# Fitting a nanobody to a nuclear transport factor 2 family protein

A site that mixes oily side chains with acidic groups and exposed backbone poses a chemical problem. Covering the nonpolar surface is favorable, but polar groups that lose their water in the process need new partners. The target here, a nuclear transport factor 2 family protein from Cryobacterium, presents such a site to a nanobody. Every structure and binding outcome described below is a computational prediction, and none has been measured.

Target sequence: MSLTTQSRTLPMAIVTYLERSASAKPASARATFTENAVVVDDGKTYTGEAAIAAWLAGSAAEFEYTTTQLRVEKDETATTVVNRVEGNFPGRSVDLNYRFELDADSGLIQALTISI

Starting nanobody: EVQVVESGGGLVQPGGSLRLSCAASGFISIISGGGAGWYRQAPGNQHERVAIINRDGSTEYPDSVKGRFTISRDNAKNTGYLQMNSLKSEDTAVYYCAAPSLSRRIRRYWGQGTQVTVSS

Backbone model:
């Protein structure tokens, strides 16, 4: 990763994903994924553009919560962003690992796994 | 798929005790990783939160049960517990264990509940 001053530890596709997925139009985050990308969230797998767009749009919110980025962890194949979600759901807080694998050619997300 | 199953309810005399259990399946870490809560519902009433255990292990209780109810968990068994002591007739309700989804959009999972009846 080349040195930059803006989000020094995060690739642009990941920054864009995090911003758009939390916005009023979360389906706009779809553009940060490759055509054949795979998302695993809550044990369910979403493959490809249509499935990921539907997953991003989601269902009606049941709880009110906020998300705080705690840290970024990197290994040879992936960048993991640890996000703390706090709100009015049971347990009030959960830390979720967003593990991103990027396509080397496009810089887009080819795999995203969300887990604890 | 995630399932939450409550058990341990029953009929007990005032002043008695019961221990409720909450088992989560499907995603073994849901209770231990995300926290859990116990809720109760008497006929004609809305759900009342009676205990929360947070991810860090801290707990919260409303005044109506504080000092009498204790939430805990066993991470190795992915199981939560509610110890209820000094039970009163107003504690009669169906008790539900609730856990959040560990997902981008947080949703509540809970089971069918377990009946607790406090009657002489």
């Amino acid at each position: 990763m080349s040195l930059t001053t803006q989000s020094r530890t995060l690739p642009m596709a990941i920054v864009t994903y995090l911003e758009r997925s939390a916005s009023a139009k979360p389906a706009s985050a779809r553009a940060t994924f490759t055509e054949n990308a795979v998302v695993v969230d809550d044990g369910k797998t979403y493959t490809g553009e249509a499935a990921i767009a539907a997953w991003l749009a989601g269902s009606a919110a049941e709880f009110e919560y906020t998300t705080t980025q705690l840290r970024v962890e990197k290994d040879e194949t992936a960048t993991t962003v640890v996000n703390r979600v706090e709100g009015n759901f049971p347990g009030r807080s959960v830390d979720l690992n967003y593990r991103f694998e990027l396509d080397a050619d496009s810089g887009l997300i080819q795999a995203l796994t969300i887990s604890i | 798929e995630v399932q939450v199953v409550e058990s341990g309810g029953g009929l007990v005399q005032p002043g008695g005790s019961l221990r409720l259990s909450c088992a989560a399946s499907g995603f073994i870490s849901i209770i231990s990783g995300g926290g859990a809560g116990w809720y109760r519902q008497a006929p004609g009433n809305q759900h009342e939160r009676v205990a929360i255990i947070n991810r860090d292990g801290s707990t919260e209780y409303p005044d109506s049960v504080k000092g009498r109810f204790t939430i805990s968990r066993d991470n190795a068994k992915n199981t939560g517990y509610l110890q209820m002591n000094s039970l009163k007739s107003e504690d009669t309700a169906v008790y539900y264990c609730a856990a959040p989804s560990l997902s981008r959009r947080i949703r509540r999972y809970w089971g069918q509940g377990t009946q607790v009846t406090v009657s002489s």

Residues are numbered sequentially along each chain, without an antibody numbering scheme. The nanobody's third binding loop, CDR3, supplies most of the starting interface, reaching target residues that include Trp55, Phe63, Phe89 and Ile116. CDR1 lies by the target loop around Asp42, and CDR2 near target Gly91 and Arg92. Each round changes the working design, the best nanobody so far, and is judged against it.

## Round 1: Leu102Tyr/Ser103Gly

In the binder's CDR3, Leu102 rests against target Ile116, and Ser103 against target Asp42. With both changed, predicted binding is greatly improved, and the variant becomes the working design.

Tyr102 keeps the Ile116 contact, extends to target Phe89 and Val94, and hydrogen bonds to the backbone of target Pro90. Its own backbone bonds to Asp42, while Gly103 only grazes the target. The ring probably covers the nonpolar patch more fully, and glycine may let the loop settle, but this round cannot separate their effects.

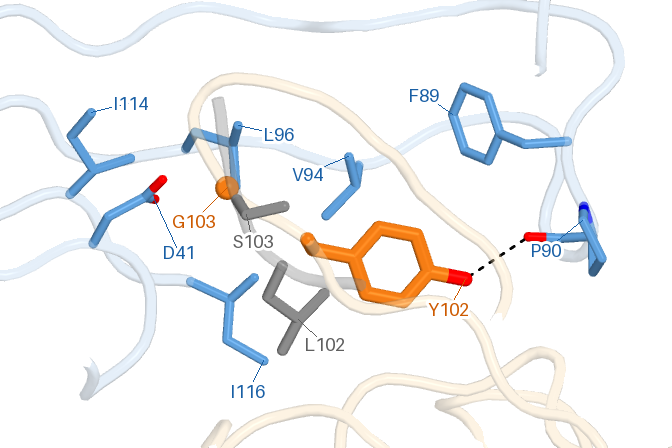
Leu102Tyr/Ser103Gly, with old side chains in gray, new in orange, and target residues including Phe89, Pro90, Val94 and Ile116 in blue. Throughout, dashed lines are the polar contacts of just the one model drawn; the text goes by what most predictions agree on, which may be fewer bonds.

## Round 2: Gly103Leu/Arg105His

Binder Gly103 lightly brushes target Asp41, Asp42, Leu96 and Ile114. Binder Arg105 lies against target Gly58 and hydrogen bonds to the backbone of Ala57 and Ser59. The variant ranks far worse and is discarded.

It cannot be placed reliably on the target, so its contacts are unknown. Leucine may be too bulky here, or histidine too short to replace arginine's bonds.

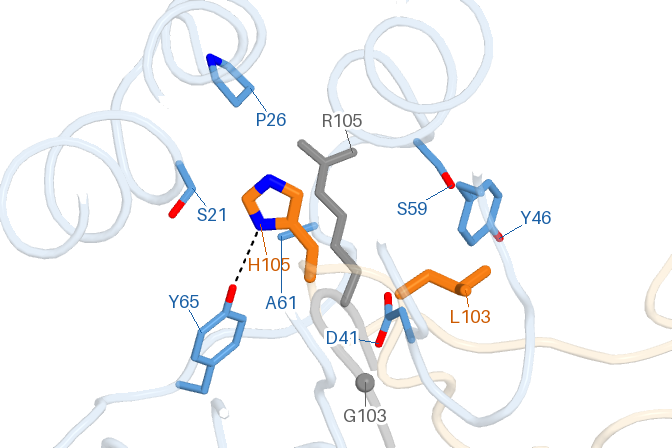
Gly103Leu/Arg105His, with target residues including Asp41, Ser59 and Tyr65.

## Round 3: Ile28Thr/Asn54Asp/Arg108Asp

Binder Ile28 touches target Gly43 and pairs backbone to backbone with Asp42, while binder Asn54 has no lasting contact. Binder Arg108 leans on target Phe63 and bonds through its backbone to Glu62. Predicted affinity falls, and the working design stands.

Asp54 gains a salt bridge to target Arg92, and Asp108 adds contact with target Pro90. However, Thr28 disengages, and binder Ile106 loses its backbone hydrogen bond to target Tyr65. These losses may outweigh the gains.

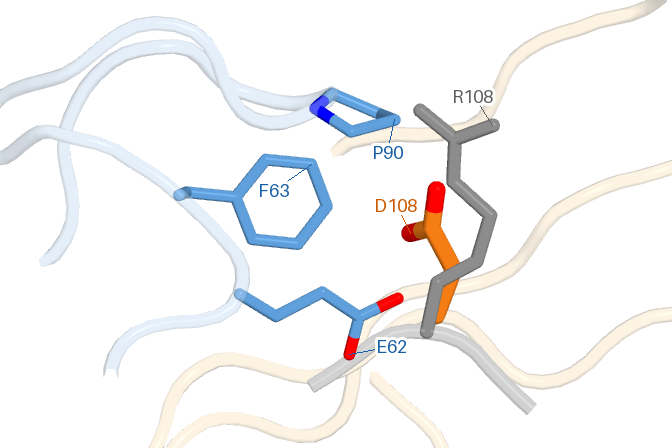
Arg108Asp beside target Glu62, Phe63 and Pro90.

## Round 4: Arg108Asp

Binder Arg108, next to target Glu62 and Phe63, now changes alone. Aspartate is predicted to destabilize the complex, so arginine stays.

Asp108 preserves the old contacts but brings a negative charge close to Glu62, and the bond between binder Ile106 and target Tyr65 disappears again. Repulsion between carboxylates is a plausible contributor.

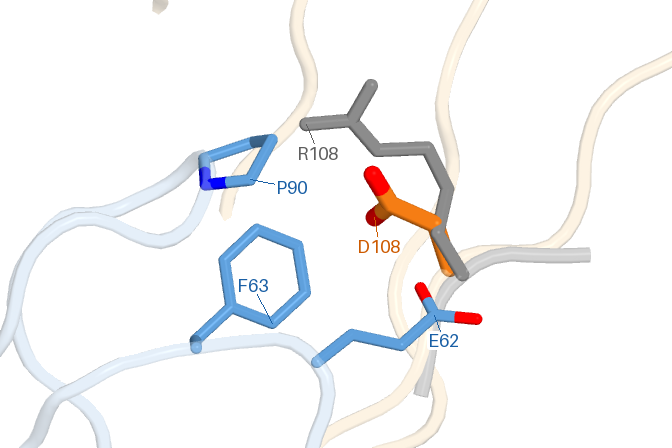
The single change Arg108Asp, with target Glu62, Phe63 and Pro90.

## Round 5: Ile28Arg/Arg104Ile

Binder Ile28 adjoins target Asp42 and Gly43. Binder Arg104 lies along target Trp55 and Leu56, hydrogen bonds to the backbone of Ser21 and Leu56, and uses its own backbone to bond to Asp41. Predicted binding is reduced, and neither change is kept.

Ile104 retains the packing and the Asp41 bond, but a hydrocarbon side chain cannot donate hydrogen bonds. Arg28 loses the backbone pairing with Asp42. Either loss could account for the result.

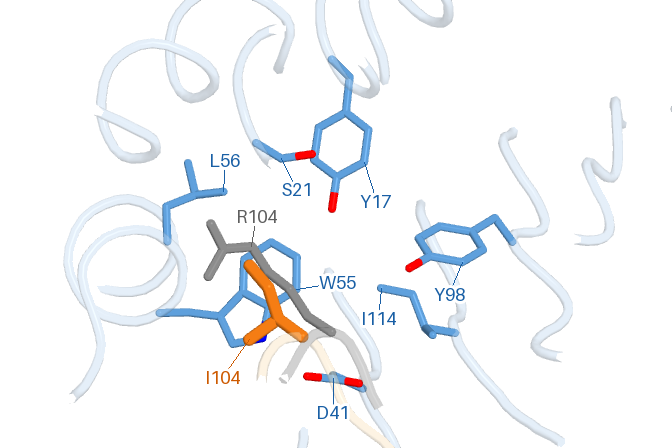
Arg104Ile among target residues including Ser21, Asp41, Trp55 and Leu56.

## Round 6: Asn54Asp/Pro100Leu/Arg108Asp

In the binder, Asn54 has no regular partner, Pro100 touches target Pro90, and Arg108 meets target Glu62 and Phe63. The combination ranks worse and is set aside.

Leu100 reaches Phe63 as well as Pro90, and Asp54 finds no partner this time. Asp108 sits near the like charge of Glu62 and loses its backbone bond there. Since Arg108Asp is unfavorable alone, it could mask any benefit of the leucine.

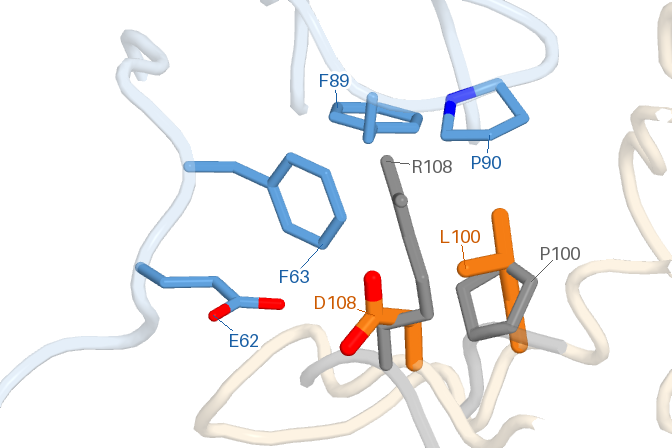
Pro100Leu and Arg108Asp, with target Glu62, Phe63, Phe89 and Pro90.

## Round 7: Gly103Gln/Arg108Leu

Binder Gly103 skims the surface around target Asp41 and Asp42, and binder Arg108 engages target Glu62 and Phe63. Predicted affinity falls sharply, leaving the working design as it is.

Gln103 presses against both aspartates. Leu108 keeps arginine's contacts and adds target Pro90, but binder Ile106 loses its bond to target Tyr65. Together with round 2, this suggests little room at position 103, although neither round isolates that change.

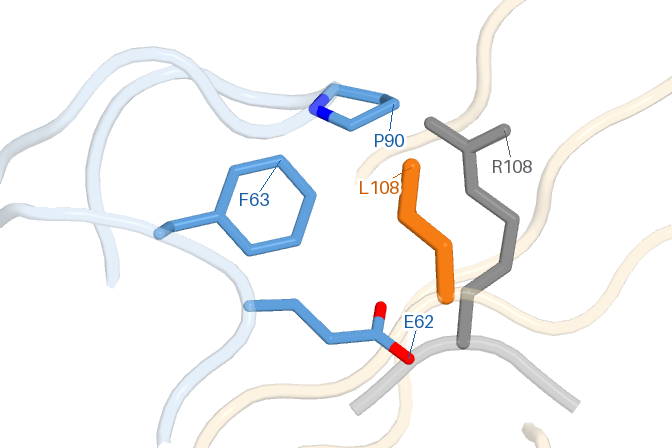
Arg108Leu near target Glu62, Phe63 and Pro90.

## Round 8: Arg104Thr/Arg107Lys/Arg108His

Among these CDR3 arginines, Arg104 bonds to the target backbone at Ser21 and Leu56, Arg107 bonds to target Ser59, and Arg108 contacts target Glu62 and Phe63. Replacing them is predicted to destabilize the complex severely, and the variant is dropped.

No dependable bound arrangement emerges. Disturbing several polar contacts at once may be the cause, but no single change can be blamed.

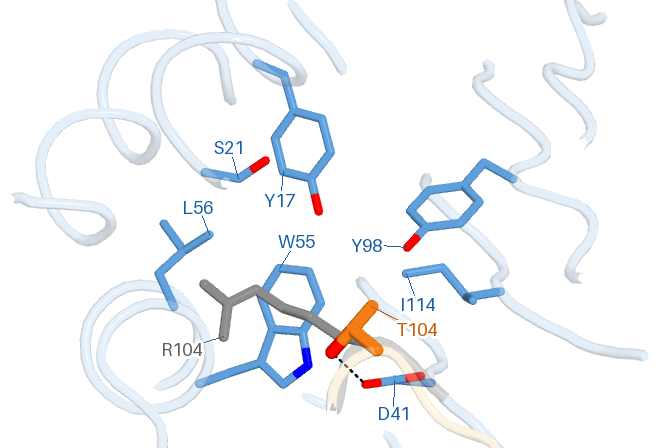
Arg104Thr, with target residues including Ser21, Trp55 and Leu56.

## Round 9: Ser29Phe/Arg104Tyr

Binder Ser29 hydrogen bonds to target Asp42 through side chain and backbone, while binder Arg104 spans target Ser21, Trp55 and Leu56. The aromatic pair ranks worse and is not carried forward.

Tyr104 preserves the packing and the bond to Ser21, but not the bond to Leu56. Phe29 loses hold of the target. Polar groups left without partners probably explain some of the cost.

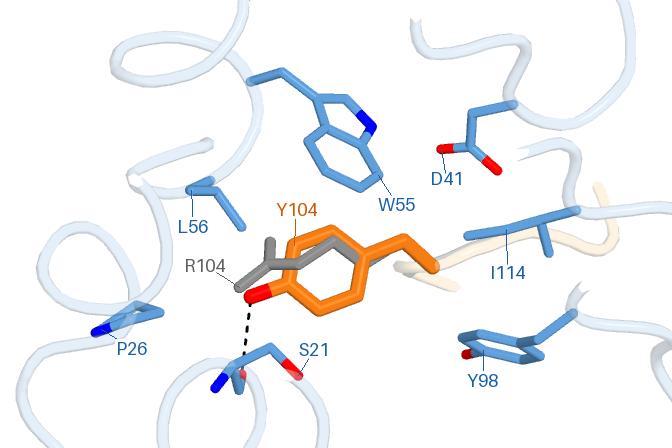
Arg104Tyr amid target residues including Ser21, Asp41, Trp55 and Leu56.

## Round 10: Ile28Thr

Binder Ile28, which touches target Gly43 and pairs with the backbone of Asp42, becomes threonine alone. Predicted binding is reduced, so the working design keeps isoleucine.

Thr28 makes only glancing contact with Asp42. Threonine has the same backbone atoms, so the lost bond suggests that the side chain influences how CDR1 sits in this design.

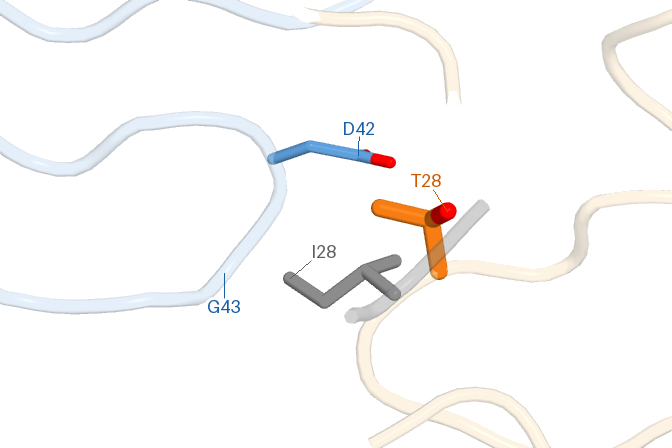
Ile28Thr beside target Asp42 and Gly43.

## Round 11: Tyr102Leu

Binder Tyr102 covers target Phe89, Val94 and Ile116 and hydrogen bonds with Asp42 and Pro90. On restoring leucine, predicted affinity falls, and tyrosine is retained.

Leu102 keeps only the Ile116 contact. Because Gly103 remains, this reversal shows that tyrosine contributes in its own right, probably through its broader reach.

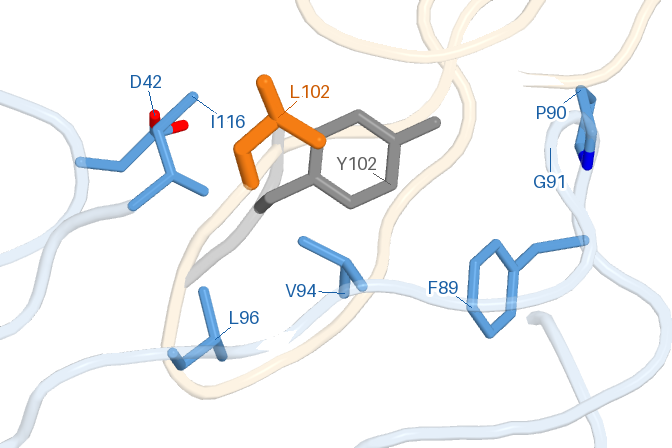
Tyr102Leu, with target residues including Phe89, Pro90, Val94 and Ile116.

## Round 12: Phe27Lys/Ser101Asp/Tyr102Leu

Binder Phe27 rests on target Asp42 and Lys44, binder Ser101 grazes Asp42, and binder Tyr102 covers the patch around target Phe89. This variant ranks far worse and is rejected.

Its placement is too uncertain to assign contacts. Losing tyrosine is already unfavorable, and removing another ring while adding an acid near Asp42 may compound the damage.

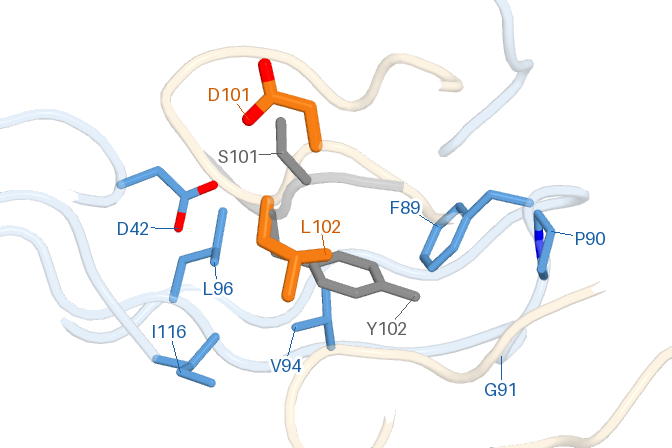
Ser101Asp and Tyr102Leu, with target residues including Asp42, Phe89 and Val94.

## Round 13: Ile28Glu

Glutamate replaces binder Ile28, the neighbor of target Asp42 and Gly43. The change is predicted to destabilize the complex and is not adopted.

The backbone pairing and the Gly43 contact vanish, and the new carboxylate lies near Asp42. Charge repulsion probably adds to the loosening seen with threonine and arginine.

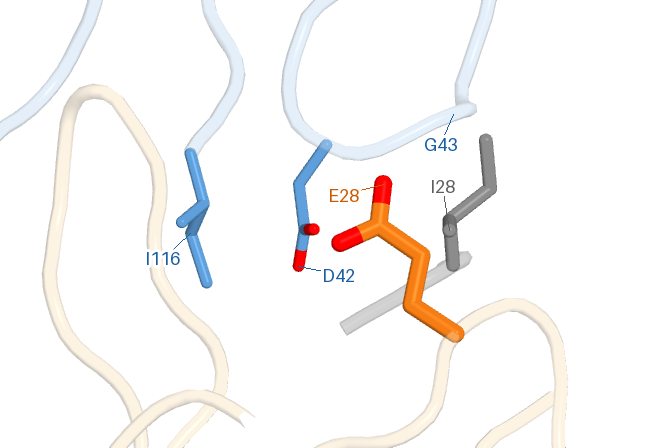
Ile28Glu with target Asp42, Gly43 and Ile116.

## Round 14: Ile28Thr/Ala36Met/Pro100Leu

In the binder, Ile28 pairs with the backbone of target Asp42, Ala36 has no persistent target contact, and Pro100 touches target Pro90. Predicted affinity rises, and all three changes enter the working design.

Thr28 now keeps the backbone pairing, Leu100 adds target Phe63, and binder Asn54 gains a bond to the backbone of target Gly91. Met36 stays out of steady contact. Since Ile28Thr alone ranks worse, its companions appear to make the difference, perhaps through leucine's extra nonpolar contact or methionine's packing within the nanobody. Their shares remain unresolved.

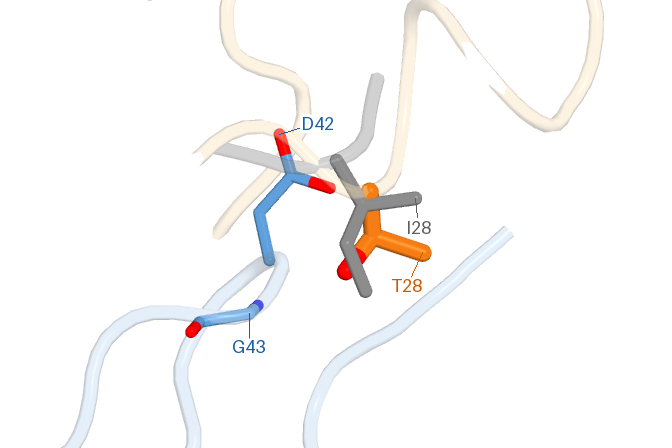
Ile28Thr, one of this round's changes, next to target Asp42 and Gly43.

## Round 15: Ile30Gly

Binder Ile30 lies in CDR1 without a regular target partner. With glycine there, predicted binding is improved, and the change is carried forward.

Gly30 has no such partner either, so contacts do not explain the gain. Extra backbone freedom might help its neighbors fit the target.

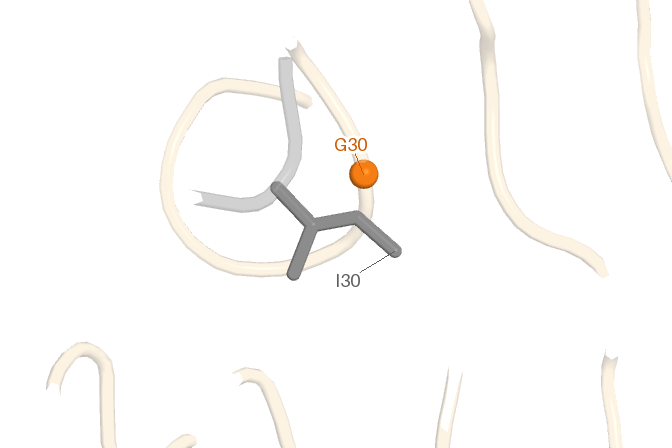
Ile30Gly, with no target residue near enough to be drawn.

## Round 16: Thr28Ile/Gly30Phe/Tyr102Leu

Binder Thr28 now hydrogen bonds to the target backbone at Asp42 and Gly43, binder Gly30 makes no lasting contact, and binder Tyr102 covers target Phe89, Val94 and Ile116. The variant ranks worse, so the working design is unchanged.

Ile28 touches Gly43 but loses the hydrogen bond to it, Leu102 misses Phe89, and Phe30 gains nothing. The result agrees with round 11, though all three changes may contribute.

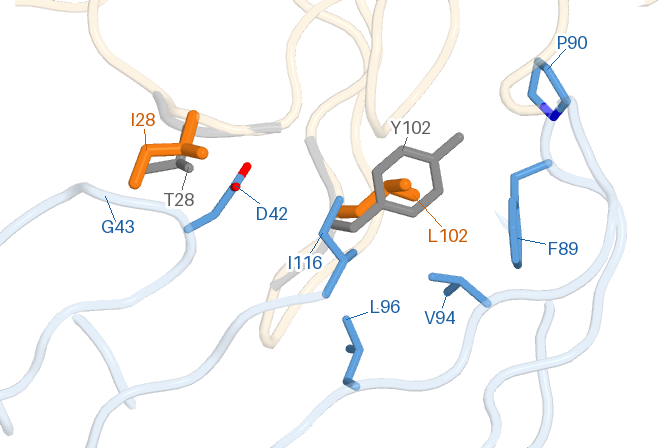
Thr28Ile and Tyr102Leu, with target residues including Asp42, Gly43, Phe89 and Val94.

## The resulting design: Ile28Thr/Ile30Gly/Ala36Met/Pro100Leu/Leu102Tyr/Ser103Gly

The working design from round 15 is the best overall. It ranks far better than the starting nanobody, and its interface is predicted with confidence.

Final nanobody: EVQVVESGGGLVQPGGSLRLSCAASGFTSGISGGGMGWYRQAPGNQHERVAIINRDGSTEYPDSVKGRFTISRDNAKNTGYLQMNSLKSEDTAVYYCAALSYGRRIRRYWGQGTQVTVSS

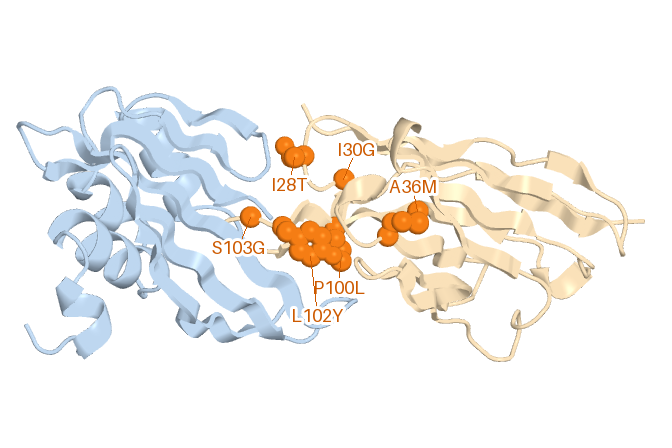
The whole final complex, with the target pale blue, the binder pale orange, and side chains that differ from the start as orange spheres.

## What this target wants from a binder

The predictions favor a CDR3 that covers the target's nonpolar surface while satisfying nearby polar groups. Tyrosine at binder position 102, against target Phe89, Val94 and Ile116, has direct support. Binder Ile106, never varied, lies against target Phe63, Tyr65, Val85 and Phe89, and binder Leu100 bridges target Phe63 and Pro90. Arginine is preferred to aspartate at 108, where it ends in a salt bridge with target Glu62. Glycine at 103 and a long hydrogen bond donor, arginine, at 104 also appear favored, although their support, like that for Leu100, comes from combined changes.

In CDR1, the predictions favor holding target Asp42 through the backbone of binder position 28 and a small hydroxyl side chain at 29. Glycine is preferred to isoleucine at 30, while threonine's fit at 28 depends on the rest of the sequence. The models argue against acids near target Asp42 or Glu62, leucine in place of the ring at 102 and, less certainly, bulk at 103 or the loss of arginine's hydrogen bonds at 104.